Interviewer: What is the target, and where does the binder sit?

Designer: It is LolA, the outer membrane lipoprotein carrier protein, from Cetobacterium. A helical minibinder of 72 residues lies against a site made mostly of strands, with some loop and helix. All structures and binding outcomes here come from computation, not measurement.

Interviewer: The target sequence is: MIKKIAMFLLIGTSIFASPNRISDIKDIYSTVKETVYLNGEKKVKEYKIEYISPDYLRKEVISPNVNKGEIFQYENEKSLVYIPLFDEVSENNGEDVSNFLSIIKDLKNKDQNDKNFKDNYYLQKVKELKYKDTYRIKIKEYKKVDGYLLPIKMEIFESESKVADLDLKDTKVNSDLKRKELKK

The starting binder is: MVEKVIEYLKQMKDSGIEPSQVVVAKIVLARLANNDPRVNEDQREFLREKIKTEFTVEIIQELIDVLEGVAS

The first step is K13D. How does it fare?

Designer: It ranks lower than the start. Binder Lys13, on helix 1, only grazes target Leu38. The aspartate variant cannot be placed reliably, so contacts do not explain the cost of reversing this charge. Lysine stays.

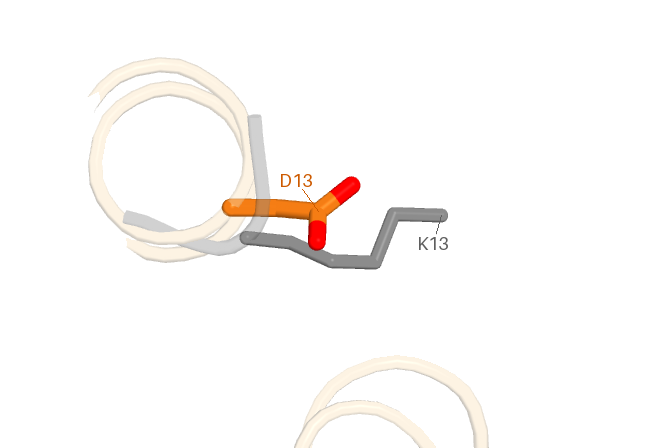
K13D is laid onto the earlier pose, with the old side chain gray and the new one orange; target residues, blue in the close-ups, are too distant to appear here. Here and below, any dashes link polar atoms that lie close in one sampled model; the discussion ignores those that don't recur across predictions.

Interviewer: What about S15Y?

Designer: The modelled interface improves greatly. Binder Ser15, also on helix 1, touches target Lys43, whereas tyrosine reaches Lys43, Lys45 and Pro64. Its ring probably offers a broad surface to the proline and the hydrocarbon stems of the lysines. Binder Tyr8 also gains contact with target Ile83 and Phe86. This becomes the best design so far.

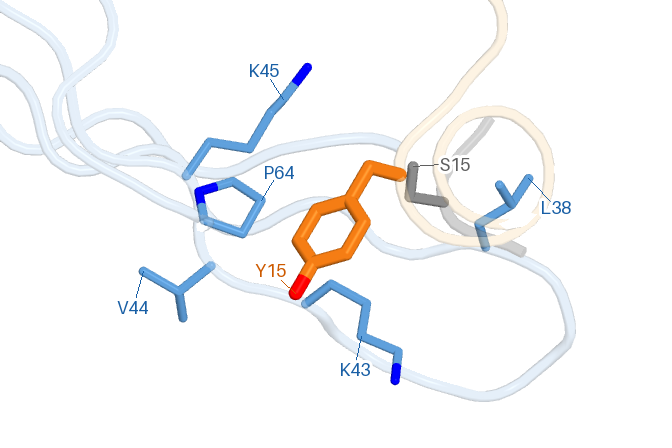
S15Y is shown with target Lys43, Val44, Lys45 and Pro64.

Interviewer: And Y8M+V28F on top of that?

Designer: That ranks far lower and is dropped. Binder Tyr8 hydrogen-bonds to target Glu70 and lies against Ile83, Leu85 and Phe86, while binder Val28, on helix 2, meets the same phenylalanine. The variant has no dependable placement. Removing one ring and adding another may upset this shared patch, but neither edit can be blamed alone.

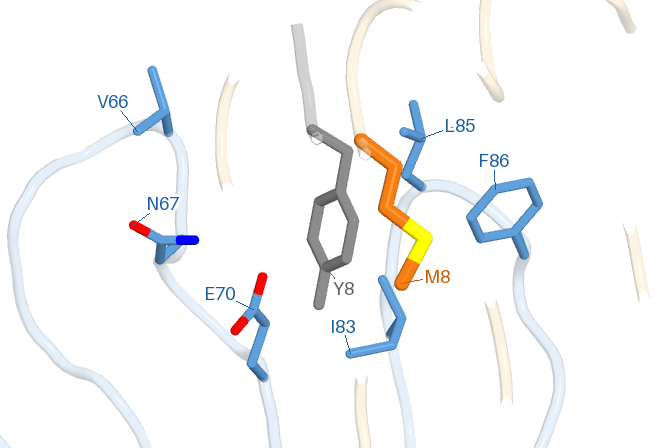
Y8M is shown with target Glu70, Ile83, Leu85 and Phe86.

Interviewer: What does S20G do?

Designer: It ranks higher and is carried forward. Binder Ser20, on helix 2, rests against target Phe72, Val81 and Asn92 and hydrogen-bonds to Asn92 and Asp96. Glycine gives up those bonds and only skims the surface, while binder Glu18 gains a salt bridge to target Lys59. Perhaps having no side chain lets this stretch settle more comfortably.

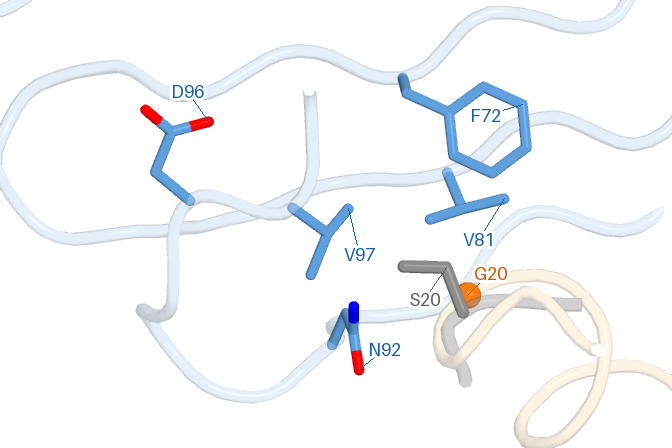
S20G appears beside target Phe72, Val81, Asn92 and Asp96.

Interviewer: How does K4S+Y15R compare?

Designer: The modelled interface deteriorates, so neither edit is kept. Binder Lys4 leans on target Leu85, which serine hardly reaches. Binder Arg15 keeps target Pro64 and hydrogen-bonds to the backbone of Val44, but loses the packing against Lys43 and Lys45. A positive side chain may be unwelcome beside those lysines, though either edit could be responsible.

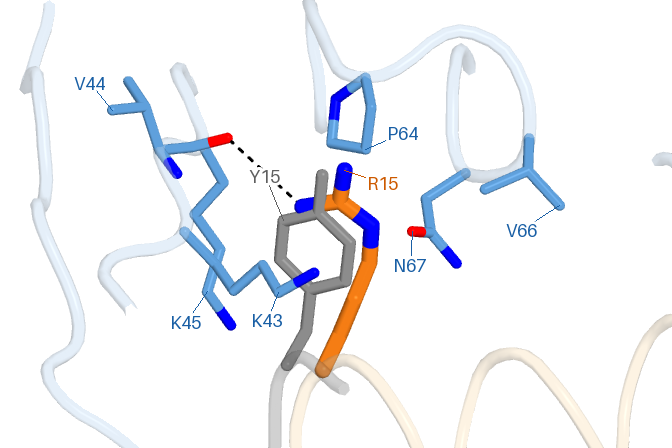
Y15R is shown with target Lys43, Val44, Lys45 and Pro64.

Interviewer: What happens with E18D?

Designer: The design ranks lower. From its loop, binder Glu18 forms salt bridges with target Lys45 and Lys59. Aspartate touches target Phe72 instead. It has the same charge but is one carbon shorter, and apparently cannot reach the lysines. Glutamate stays.

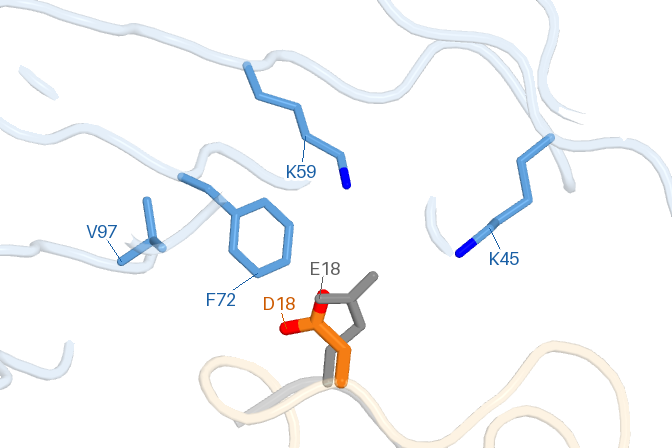
E18D appears with target Lys45, Lys59 and Phe72.

Interviewer: And G20F?

Designer: This step ranks lower than the best design so far, which keeps its glycine. Binder Phe20 presses against target Phe72, Val81 and Ile83, a plausible hydrophobic match. However, binder Gln21 loses target Phe72, and binder Glu18 comes near the like charge of target Glu34. The ring may gain its contacts at its neighbours' expense.

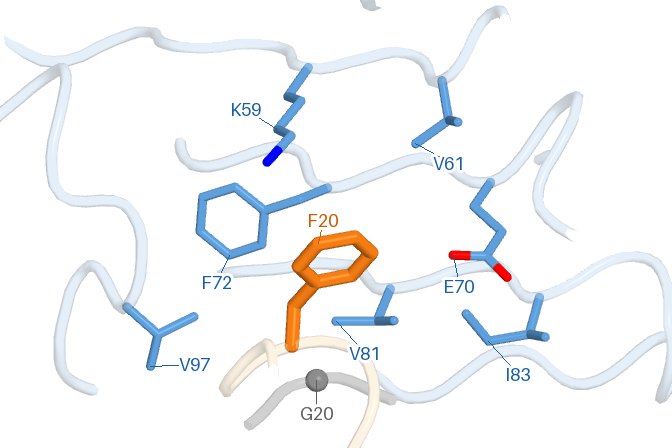
G20F is shown with target Phe72, Val81 and Ile83.

Interviewer: What comes of Q11S+K13R?

Designer: The modelled interface improves, and both edits join the best design so far. On helix 1, binder Ser11 keeps the glutamine's contact with target Val66 and its hydrogen bond to Asn67. Binder Arg13, like the lysine, only brushes target Leu38. Meanwhile binder Tyr15 gains packing against target Val44 and a backbone hydrogen bond to Lys45, although binder Tyr8 loses target Glu70. The helix may seat better, but the credit cannot be divided between the edits.

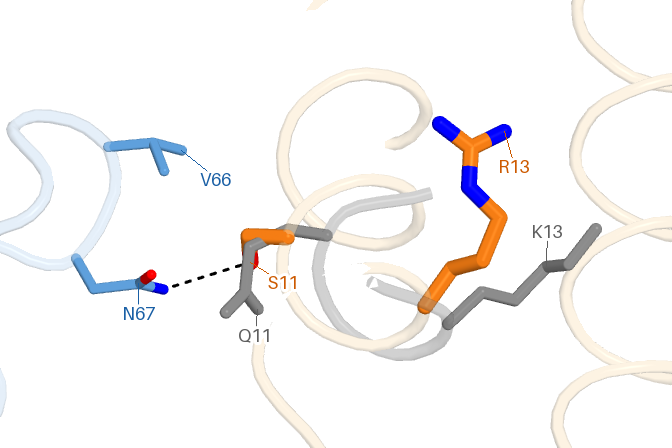
Q11S+K13R is shown with target Val66 and Asn67.

Interviewer: Where does Y8H land?

Designer: It ranks about level, and tyrosine is retained. Binder His8 still meets target Ile83 and Phe86 but lets go of Leu85, which binder Glu7 now touches. A smaller aromatic ring seems sufficient for this patch.

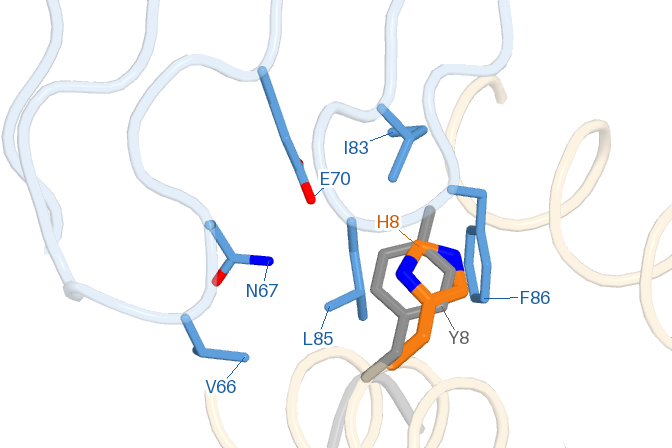
Y8H appears beside target Ile83, Leu85 and Phe86.

Interviewer: How about Y15M?

Designer: With methionine the modelled interface deteriorates, so tyrosine stays. Binder Met15 lies against target Lys43, Lys45 and Pro64, but lacks the contact with Val44 and the backbone hydrogen bond to Lys45. A flexible chain may hold the helix in place less well than a flat ring.

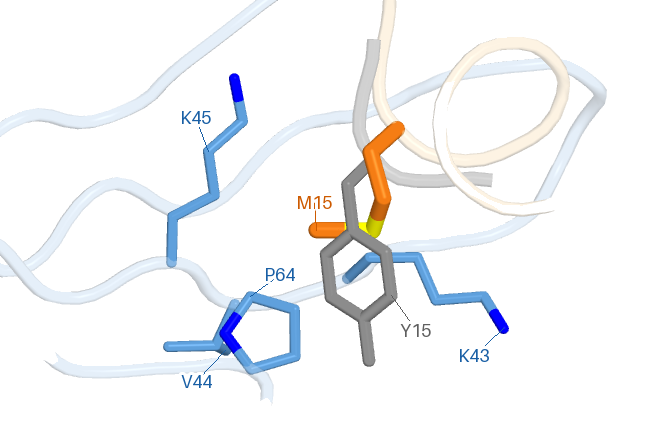
Y15M is shown with target Lys43, Val44, Lys45 and Pro64.

Interviewer: What is the effect of G16Q?

Designer: It ranks lower and is set aside. Binder Gly16, in the loop after helix 1, grazes target Leu38, and glutamine makes only glancing contact with target Glu34, Val36 and Lys45. Next door, binder Tyr15 loses target Val44 and its backbone bond to Lys45. Glycine may permit a turn that positions the tyrosine.

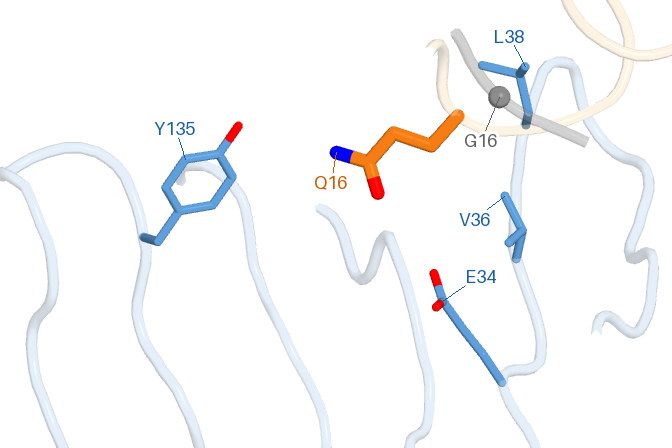
G16Q appears with target Glu34, Val36 and Leu38.

Interviewer: And Y8H+G20D?

Designer: The modelled interface deteriorates sharply, and the pair is dropped. Binder His8 again touches target Ile83 and Phe86. Since that edit alone changes little, suspicion falls on binder Asp20, by itself or in combination. Where glycine made light contact, it sits against target Phe72 and Val81 and hydrogen-bonds to Tyr74 and Ser79. Those bonds probably do not repay the cost of taking a charge out of water beside hydrophobic residues.

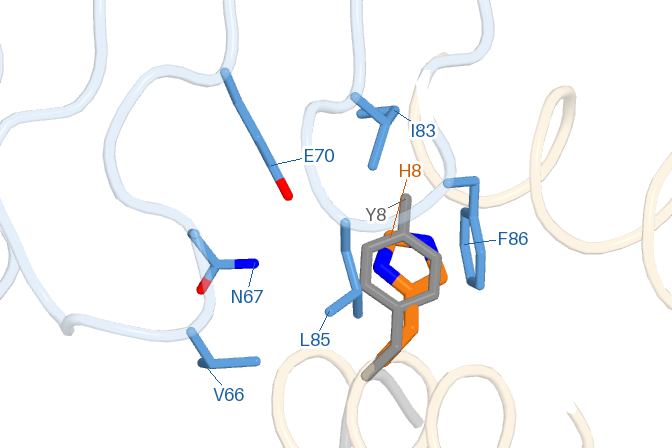
Y8H is shown with target Glu70, Ile83, Leu85 and Phe86.

Interviewer: What does E7L change?

Designer: The ranking is essentially unchanged, so glutamate remains. At binder position 7, on helix 1, both side chains rest against target Val66. Making that contact more hydrophobic brings no evident benefit.

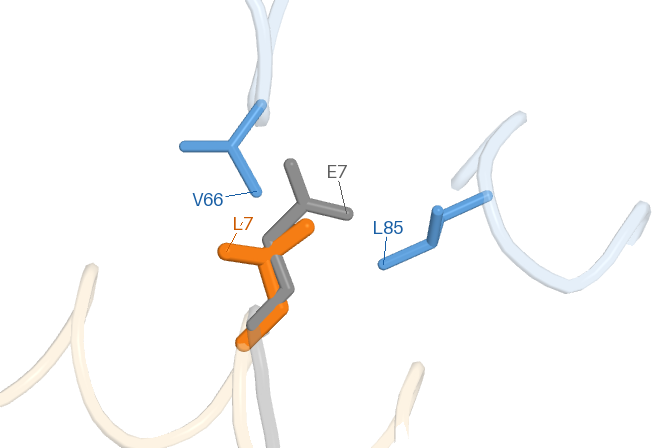
E7L appears beside target Val66 and Leu85.

Interviewer: How does Y15W fare?

Designer: Tryptophan ranks lower and is not kept. Binder Trp15 preserves the backbone hydrogen bond to target Lys45 and lies against Lys43, Lys45 and Pro64, but no longer meets Val44. The larger ring may match the shape of this surface less well.

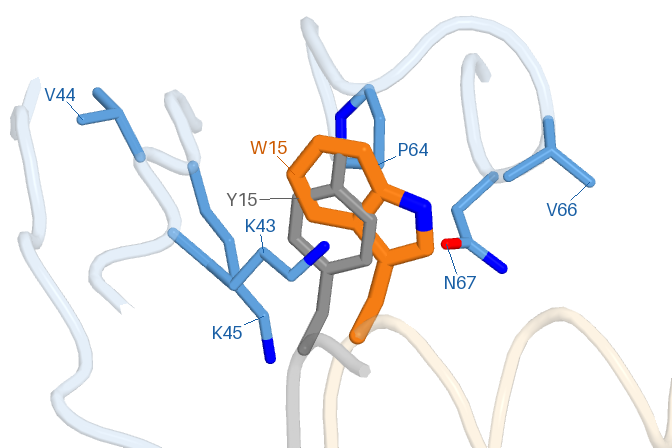
Y15W is shown with target Lys43, Val44, Lys45 and Pro64.

Interviewer: What about R13H+E18A?

Designer: The modelled interface holds about steady, and the best design so far stands. Binder His13 makes a backbone hydrogen bond to target Asn39, where arginine only brushed Leu38. Binder Ala18 keeps target Phe72 but loses the salt bridges to Lys45 and Lys59. A gain may offset a loss, or the bridges may matter less than E18D suggests. This pair cannot settle which.

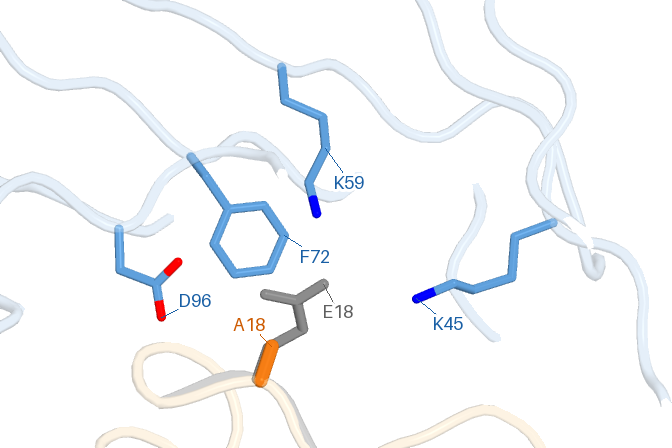
E18A appears with target Lys45, Lys59 and Phe72.

Interviewer: And Y15Q?

Designer: It ranks much lower, so tyrosine stays. Binder Gln15 touches target Lys43, Lys45 and Pro64, losing Val44 and the backbone bond. Methionine has the same partners yet costs less, which suggests that a polar amide is a poor substitute for nonpolar surface here.

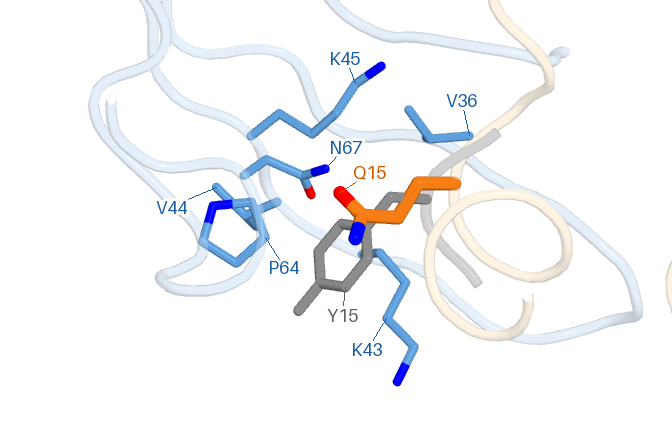
Y15Q is shown with target Lys43, Val44, Lys45 and Pro64.

Interviewer: What happens with Y15N+D65N?

Designer: The modelled interface deteriorates greatly, and neither edit is kept. Binder Asn15 retains the backbone bond to target Lys45 but loses the packing against Lys43, Val44 and Pro64. Binder position 65, on helix 4, has no lasting target contact in either form. The missing ring is the likelier cause, although this step does not isolate it.

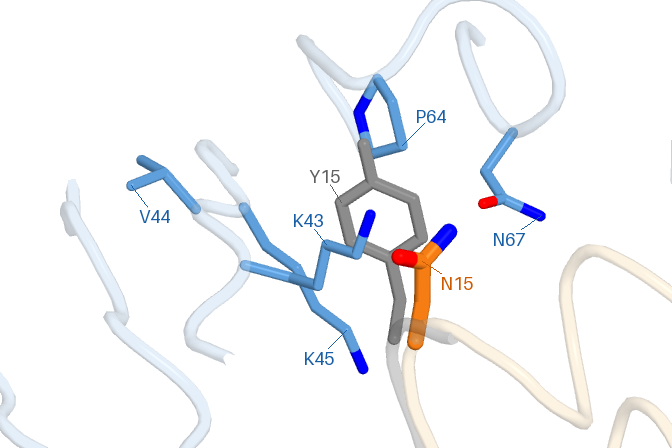
Y15N appears beside target Lys43, Val44, Lys45 and Pro64.

Interviewer: Which design is best overall?

Designer: The one carrying Q11S+K13R+S15Y+S20G. It ranks far higher than the start, and its interface is predicted with confidence.

Its sequence is: MVEKVIEYLKSMRDYGIEPGQVVVAKIVLARLANNDPRVNEDQREFLREKIKTEFTVEIIQELIDVLEGVAS

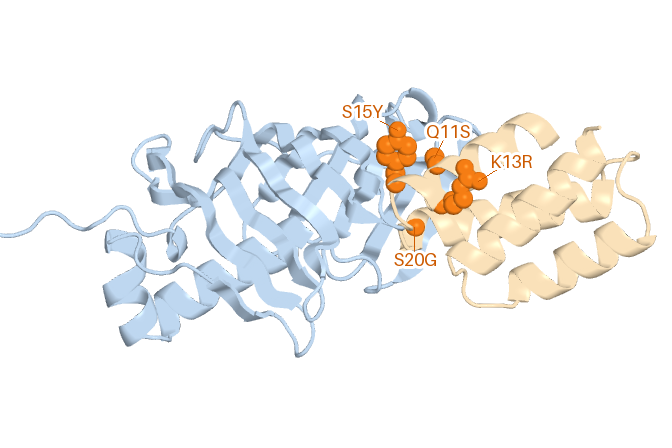
The final complex shows the target in pale blue and the binder in pale orange, with side chains that differ from the start as orange spheres.

Interviewer: So what does this target want from a binder?

Designer: The predictions most clearly favor tyrosine at binder position 15, against target Lys43, Val44 and Pro64, with a backbone hydrogen bond to Lys45. Methionine and tryptophan fall short, and variants with serine, glutamine or asparagine fall much further. At binder position 8 they favor a ring, tyrosine or histidine, against target Ile83 and Phe86, with binder Val24 and Val28 sharing that hydrophobic patch.

Elsewhere they favor small residues: glycine at binder positions 16 and 20, and binder Ser11, taken together with Arg13, reaching target Asn67. At binder position 18, glutamate is preferred to aspartate for target Lys45 and Lys59, though alanine is tolerated alongside binder His13. Binder position 7 accepts glutamate or leucine. The predictions argue against aspartate at binder position 13, against Y8M+V28F, and against bulk or negative charge at binder position 20, even where that adds contacts.